# Substitutions in a nanobody and their predicted effects on binding

The target is a dinitrogenase iron-molybdenum cofactor biosynthesis domain-containing protein from unclassified Desulfobacterales.

Target sequence: MKVAIPAWAGLVSTVFDFAHFLVLVELDSGEEVSRSEFPLDENPSVLRAGILSRHGVDVLICGAISRPLATAVAGYGIEIISFVSGIVDEVLDAYLTGQLAEARFLLPGGPASGGRLWKAANLSEMPRRQIRGT

Starting nanobody, numbered sequentially along the chain: QVQLVESGGGLVQAGGSLRLSCAASGFTLSNYLAWWYRQAPGKEREWVAAIFPNDSDTWYADSVKGRFTISRDNAKNTVYLQMNSLKPEDTAVYYCNVIPADGGRRGGEYWGQGTQVTVSA

In silico complex, binder last:
């Protein structure tokens, strides 16, 4: 089974449509067998569903995803687990142990996020900062 | 100086409308995922609406679908929240938050200071 995770600097990318890299993880019997990265910068969002299909991806675990791209990915029979946030390795472990529904992995705006008031409180703990990299 | 500033809050009767603005200075919003959040007295902060970079897609909390509209104007470097059919339960401080769309979500993004919306019965 192959899992794809759009990522940057070890973190799940906020929006798949704008991601720079795709982490491809081969799983066998619930264990990671291999991992590779595929650069996305030369591939506009309209091509990304085809890229997943050509790499034999079974499951996409991502952050936000536009509706047209999600429709295209699902059209290839790829399962989508969207509006996920966190460290790639922690997200992958949570997927393998059935813990991805926990609030620490939830990016607001997804189908599962409505009505989760305590998630909003966790966001209130974020520090104020200047924009990094400017 | 880098800033993110909300405006447009105020007192309005139930059924009324308000338009909130979130203006960025010192950086460009076009590559940012933007959210509106709100926090009512004694409640946890909750997300309200989100907008993808370049108006490519939008998302809404169930409690505001059909009543609120998020939009952006990249020429004015501003995100908007049009709030219609306001109810007393919409009373809250409204915040905007922006995060780079291409990166990971971890700490340190920009938040505004908030703008008060009060909806009277």
């Amino acid at each position: 089974m192959k899992v794809a995770i759009p990522a940057w600097a070890g973190l799940v990318s906020t929006v798949f449509d704008f991601a720079h890299f795709l982490v491809l993880v081969e799983l066998d019997s619930g264990e990671e067998v291999s991992r590779s990265e595929f650069p996305l910068d030369e591939n506009p969002s309209v091509l990304r569903a085809g890229i997943l299909s050509r790499h034999g991806v079974d499951v996409l675990i991502c952050g936000a995803i536009s509706r047209p791209l999600a429709t295209a990915v699902a059209g290839y029979g790829i399962e989508i687990i969207s509006f996920v946030s966190g460290i790639v390795d922690e997200v992958l472990d949570a997927y393998l142990t059935g813990q991805l529904a926990e609030a620490r992995f939830l990016l607001p705006g997804g189908p599962a996020s409505g009505g989760r008031l305590w998630k909003a409180a966790n966001l209130s703990e974020m520090p104020r900062r200047q924009i990094r990299g400017t | 100086q880098v800033q993110l500033v909300e405006s447009g809050g105020g007192l309005v009767q139930a059924g009324g409308s308000l338009r909130l603005s979130c203006a960025a200075s010192g950086f460009t919003l076009s590559n940012y995922l933007a959210w509106w959040y709100r926090q009512a007295p004694g409640k946890e902060r909750e997300w309200v609406a989100a907008i993808f970079p370049n108006d490519s897609d939008t998302w809404y909390a169930d409690s505001v679908k059909g009543r609120f509209t998020i939009s952006r104007d990249n020429a004015k470097n501003t995100v908007y929240l049009q709030m219609n059919s306001l109810k007393p339960e919409d009373t809250a401080v409204y915040y905007c938050n922006v995060i780079p769309a291409d990166g990971g979500r971890r700490g340190g993004e920009y938040w505004g200071q908030g703008t008060q919306v009060t909806v009277s019965a």

All structures and binding changes here come from computational prediction, not from measurement.

1. In the binder's CDR3, G103 hydrogen-bonds through its backbone to target T14. In what direction, if any, would G103R move predicted binding? Upward, and this mutant becomes the parent, the design on which further substitutions are made. R103 keeps the backbone bonds and lies against target W8. The pose shifts, bringing binder W35 and Y37 into contact with target P108. Arginine's long side chain suits an aromatic surface, so the gain may come from W8, the new pose or both.

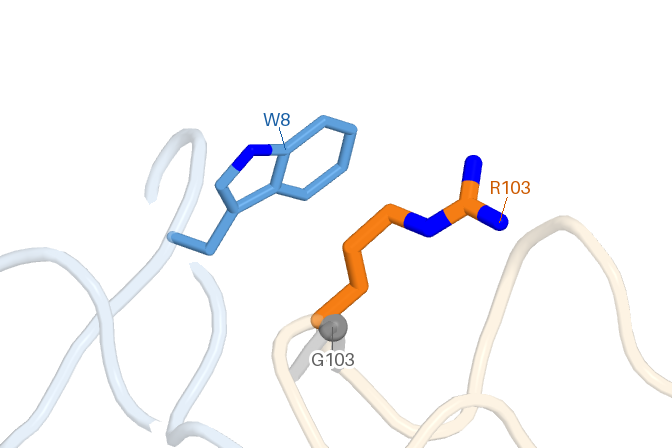
G103R beside target W8, with the old side chain in gray, the new one in orange and the target in blue. These views use one predicted model apiece and draw its polar contacts as dashes; a bond that most other predictions lack is treated as absent in the text.

2. Binder D57, in CDR2, rests against target R67, forms a salt bridge with it and hydrogen-bonds to its backbone. What is the expected outcome of D57T? Probably much diminished binding. T57 touches only target S66, the pose shifts, and binder T58 also loses its bond to R67. Binder F52 gains contact with target F18, but this apparently cannot replace the pairing of opposite charges.

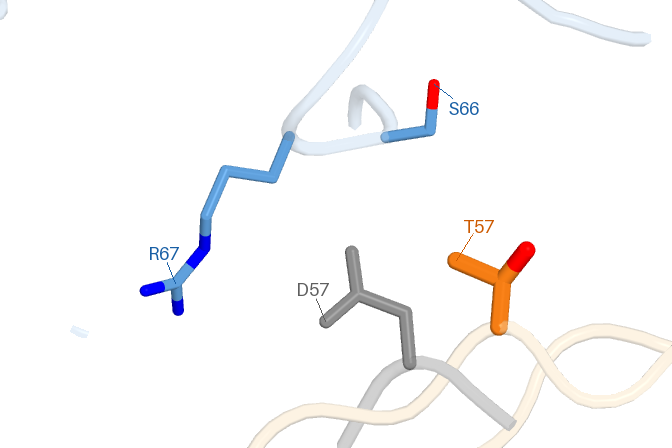
D57T with target S66 and R67.

3. Binder D102, in CDR3, contacts target F18 and H20 and hydrogen-bonds to the histidine. In the computational model, does D102I tighten or loosen the complex? It loosens it greatly. The mutant has no reliably predicted pose, so its contacts cannot be read. Isoleucine's side chain cannot form hydrogen bonds, which makes loss of the link to H20 a plausible cause.

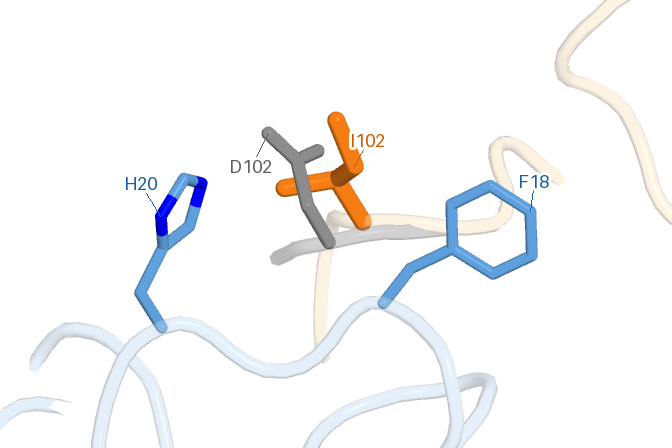
D102I with target F18 and H20.

4. Binder F52, in CDR2, sits against target V15, A64, I65 and S66. Is the predicted effect of F52L on affinity positive, negative or null? Positive, and the parent now carries both F52L and G103R. L52 keeps only the contacts with V15 and S66, and the pose shifts. A smaller hydrophobic side chain may let the surrounding interface settle better, even though it touches less of the target itself.

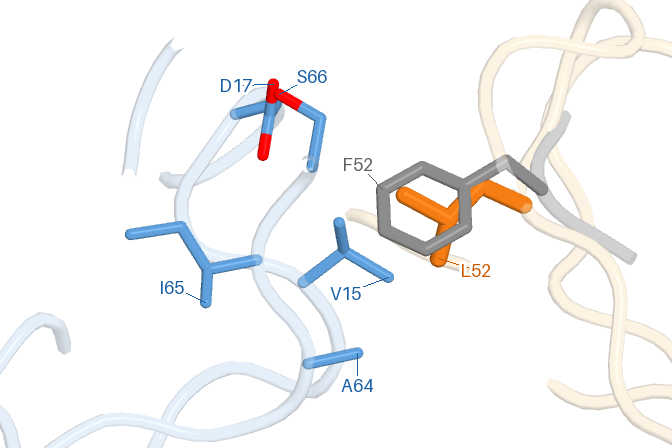
F52L among target V15, D17, A64, I65 and S66.

5. Binder P100, in CDR3, makes a backbone hydrogen bond to target T14. With P100L, is modelled binding tightened or loosened? Seemingly neither, so the parent keeps proline. L100 makes the same bond and adds no contact. Because the interaction belongs to the main chain, leucine can probably support it about as well as proline does.

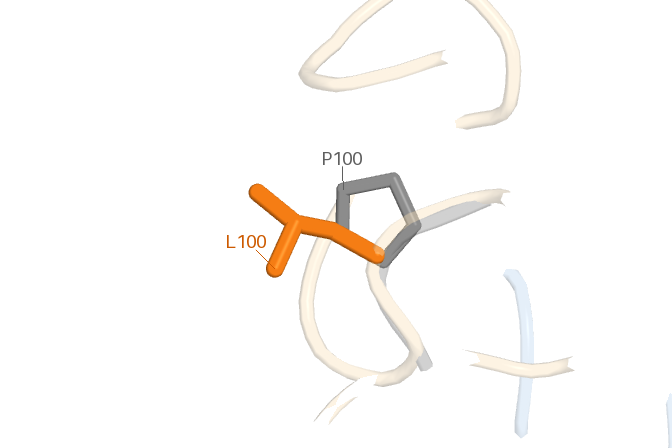
P100L, with the old binder laid onto the new pose and no target residue near enough to draw.

6. Binder L33, in CDR1, lies against target T14 and V15. What is the likely effect of L33K? A large loss in predicted binding. The model cannot place this mutant on the target with any certainty. Leucine suits the nonpolar surfaces of threonine and valine, whereas lysine would probably bring a charge into that patch with no partner to offset it.

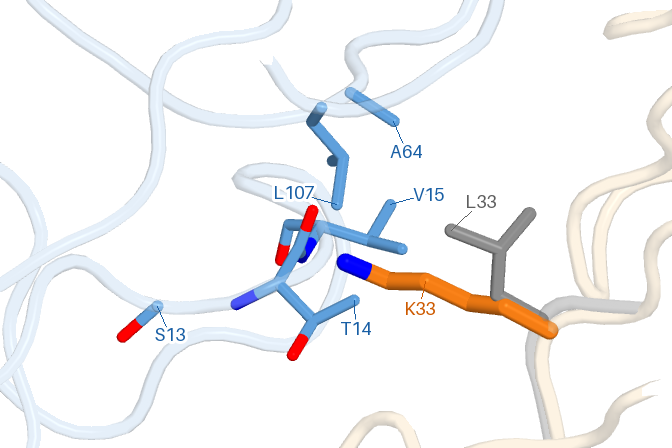
L33K laid onto the earlier design's pose, near target S13, T14, V15, A64 and L107.

7. In the current parent, binder D57 touches target S66 and holds target R67 by both a salt bridge and a hydrogen bond. Which way, if at all, would D57W move computed binding? Downward. W57 spreads over target S66, R67 and P68 but makes neither polar interaction, and binder W59 loses contact with R67. Together with D57T, this suggests that the carboxylate matters more here than added surface.

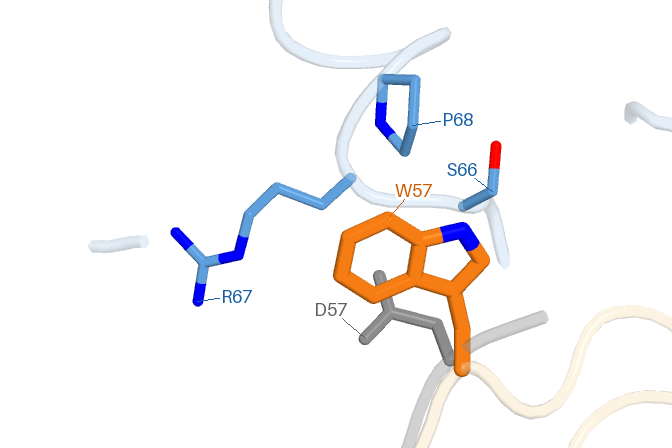
D57W with target S66, R67 and P68.

8. Binder G104, in CDR3, only grazes target W8, L11, V12 and T14. What binding outcome is expected from G104R? Probably a severe reduction. No dependable pose emerges, so there are no new contacts to inspect. The loop may pass too close to the target to admit a long side chain, or it may need a backbone shape that glycine adopts most easily.

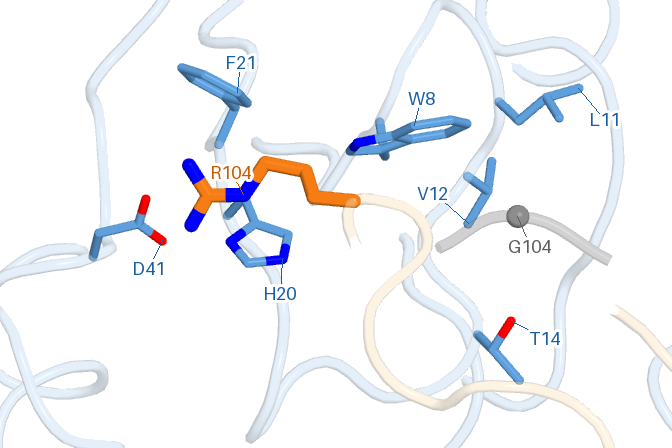
G104R laid onto the earlier design's pose, with target residues including W8, L11, V12 and T14.

9. Binder T58, in CDR2, hydrogen-bonds through its backbone to target R67. Does T58L tighten or loosen the modelled complex? It loosens it. L58 retains that bond, so the contacts do not explain the loss. One possibility is that threonine, which branches close to the backbone, better supports the local shape of the chain.

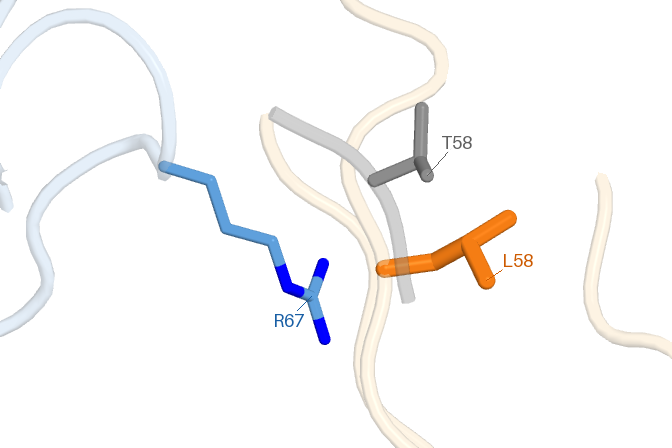
T58L beside target R67.

10. Binder A101, in CDR3, nestles against target V15 and F18 and shares a main-chain hydrogen bond with V15. Is the effect of A101Y on computed affinity positive, negative or null? Strongly negative. Y101 keeps those contacts, and both it and binder G104 gain backbone bonds to target T14. However, binder D102 parts from target F18, binder R103 loses its bond to the backbone of T14, and binder R105 leaves target L107. The ring seems to fit only by disturbing the rest of the loop.

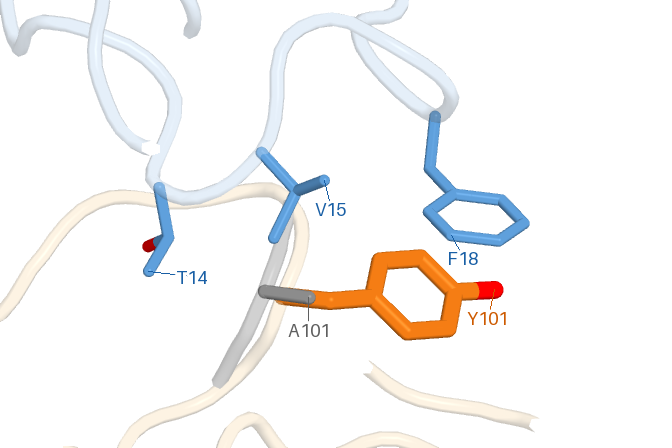
A101Y with target T14, V15 and F18, the old binder laid onto the new pose.

11. A101L places a branched aliphatic side chain where the same binder alanine meets target V15 and F18. Is predicted binding tightened or loosened? Greatly loosened, by the look of it. L101 keeps both contacts and the main-chain bond, so no missing interaction accounts for the result. Considered alongside tyrosine, it suggests a space too tight for a large side chain.

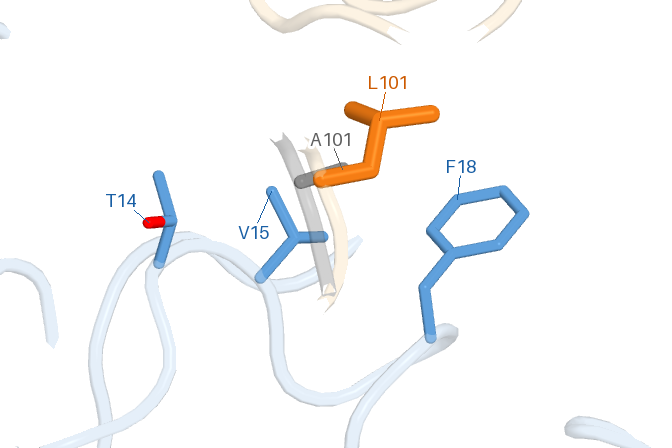
A101L with target T14, V15 and F18.

12. Binder L52 touches target V15 and S66. What is L52W likely to do? The prediction is a large loss in binding. W52 additionally reaches target D17, F18, A64 and I65, and binder R105 gains contact with target P108. But the pose shifts, and target R67 loses its salt bridge and packing with binder D57 as well as its bond to binder T58. Leucine, phenylalanine and tryptophan fare progressively worse, suggesting that bulk here keeps CDR2 from seating well.

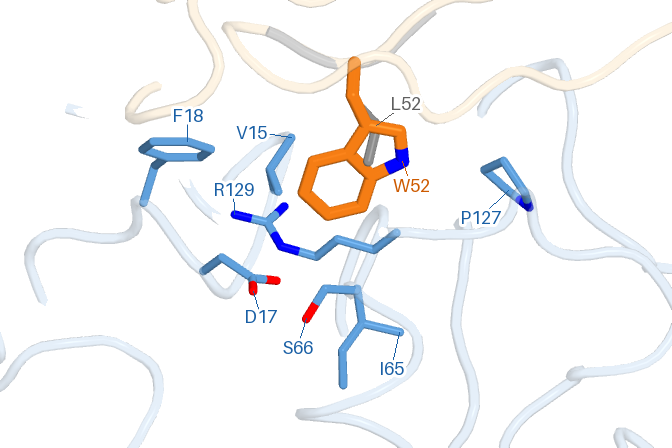
L52W with target residues including V15, D17, F18, I65 and S66, the old binder laid onto the new pose.

13. Binder P53, in CDR2, rests on target F18. In what direction, if any, would P53S move binding in the model? Sharply downward. S53 hardly reaches F18, and binder R105 loses contact with target L107. Proline offers a nonpolar ring that pairs well with aromatic side chains, and it also stiffens a loop. Serine probably gives up both advantages.

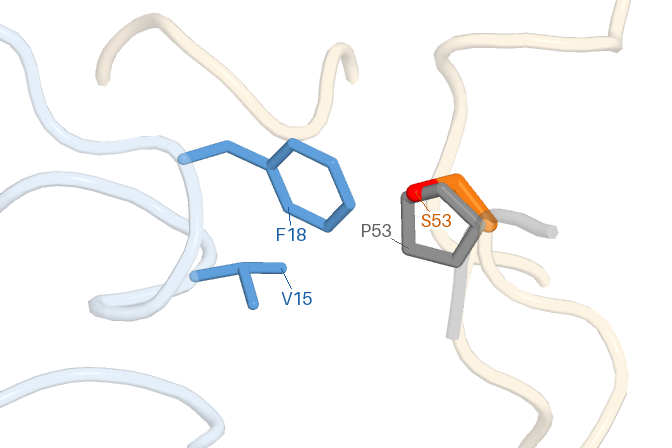
P53S near target V15 and F18.

14. A101S adds just a hydroxyl to the binder alanine that contacts target V15 and F18. What is the expected result? Probably far weaker binding. S101 still touches F18 but loses its packing and main-chain bond with V15. In the shifted pose, binder W35 gains target G109, while binder W47 leaves target P108, binder D102 leaves F18, and binder R103 loses its bond to the backbone of target T14. Given tyrosine and leucine too, this position appears to need a side chain that is both small and nonpolar.

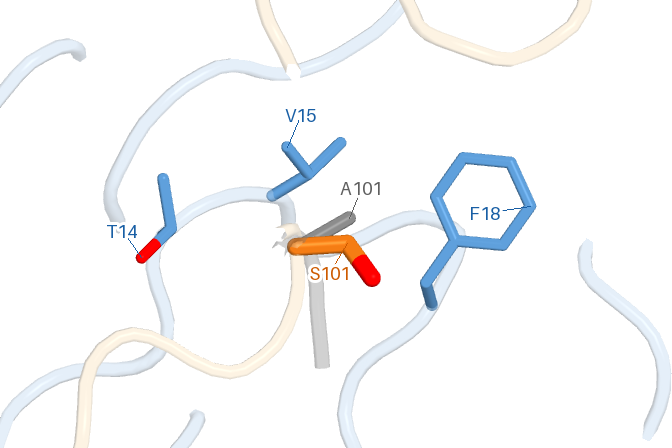
A101S with target T14, V15 and F18.

15. P100F puts an aromatic ring on the binder position whose backbone bonds to target T14. In the model, does the complex tighten or loosen? It loosens. F100 keeps the bond and gains nothing, leaving the decline unexplained by contacts. Since leucine is tolerated, the larger, stiffer side chain may simply be harder for the loop to accommodate.

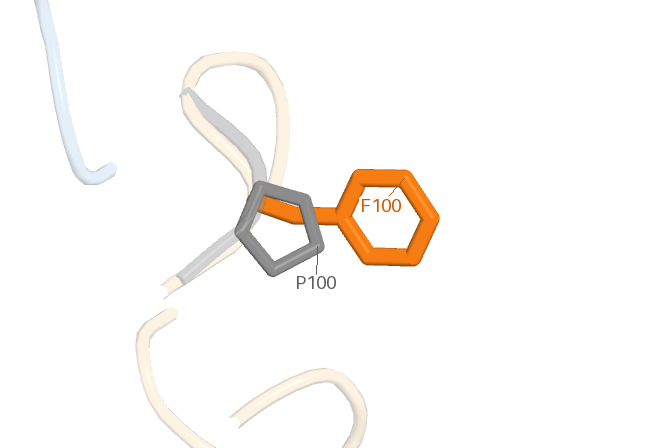
P100F, with no target residue close enough to be drawn.

16. D102G removes the binder side chain that touches target F18 and hydrogen-bonds to target H20. Is the expected effect on affinity positive, negative or null? Negative, by a wide margin. As with D102I, the model finds no trustworthy pose. Neither a hydrophobic side chain nor the absence of one serves, which points to aspartate's polar interaction with H20 as an anchor.

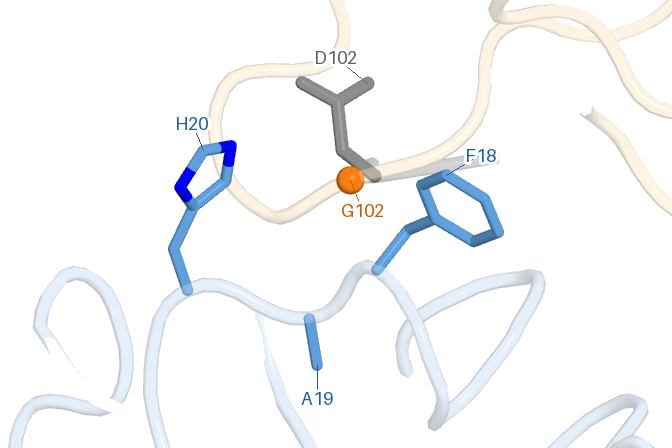
D102G laid onto the earlier design's pose, beside target F18, A19 and H20.

17. Binder G104 makes only glancing contact with target W8, L11, V12 and T14. With G104F, is computed binding tightened or loosened? Much loosened, it appears. F104 does settle against L11, but binder R103 loses its bond to the backbone of T14, and binder R105 leaves target L107. Arginine and phenylalanine differ in chemistry yet both fare badly, so bulk or the loss of glycine's flexibility is the likely cause.

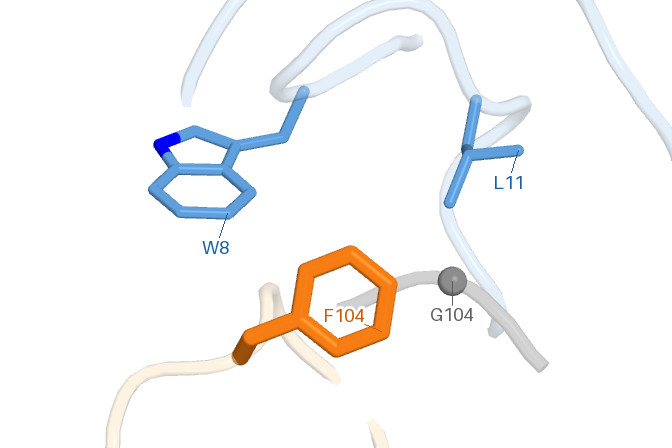
G104F with target W8 and L11, the old binder laid onto the new pose.

18. Binder W35, in CDR1, contacts target L107 and P108 and hydrogen-bonds to the backbone of P108, while binder S56, in CDR2, has no consistent target contact. What is the likely effect of W35Y and S56D together? A gain in predicted binding, and both are carried forward. Y35 keeps the bond and packing at P108 but gives up L107, and D56 finds no steady partner. Tyrosine may fit more comfortably, or aspartate may help through charge or loop shape. Neither substitution is tried alone, so neither can take the credit.

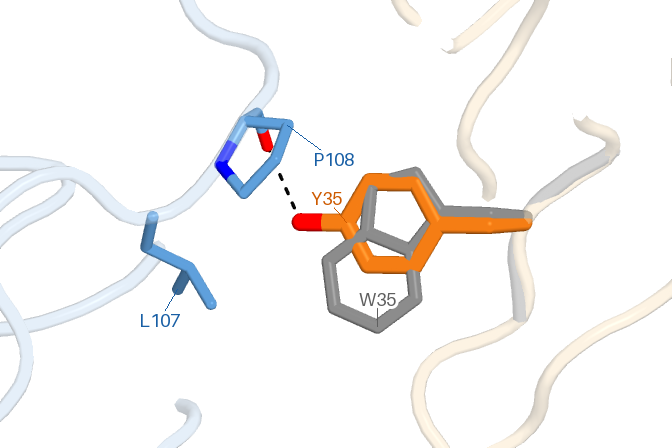
W35Y with target L107 and P108, the old binder laid onto the new pose.

The best design overall carries W35Y, F52L, S56D and G103R. It is predicted to bind far better than the starting nanobody, and its interface is modelled with confidence.

Final sequence: QVQLVESGGGLVQAGGSLRLSCAASGFTLSNYLAYWYRQAPGKEREWVAAILPNDDDTWYADSVKGRFTISRDNAKNTVYLQMNSLKPEDTAVYYCNVIPADRGRRGGEYWGQGTQVTVSA

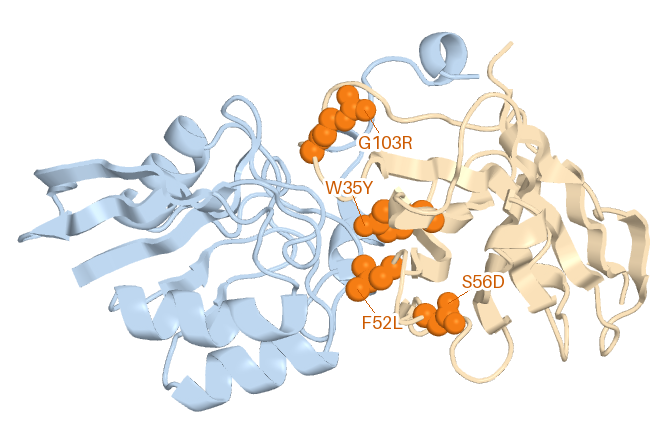
The whole final complex, with the target in pale blue, the binder in pale orange and the side chains that differ from the start as orange spheres.

What does this target want from a binder? The predictions favor a CDR3 whose backbone, at positions 100, 101 and 103, hydrogen-bonds to target T14 and V15. Within that loop they favor a small, nonpolar alanine at 101, an aspartate at 102 to bond with target H20, an arginine at 103 to lie against target W8, and a glycine at 104. Proline and leucine serve about equally at 100.

Around this core, the predictions favor modest nonpolar side chains: binder L33 and L52 against target V15, and binder P53 against target F18. Target R67 is best met by the negative charge of binder D57, with threonine kept at 58. Binder Y35 and W47 cover target P108, although the support for tyrosine comes only in combination with binder D56. Binder W59, I99, R105 and R106 also contact the target, but they, like W47, are never varied.

The changes to avoid, by these predictions, are removing the binder's aspartate at 57 or 102, putting lysine at 33, serine at 53 or 101, or leucine at 58, and adding bulk at 52, 101 or 104 or phenylalanine at 100. A larger side chain can touch more of the target and still weaken modelled binding when its neighbors lose their hydrogen bonds or salt bridge.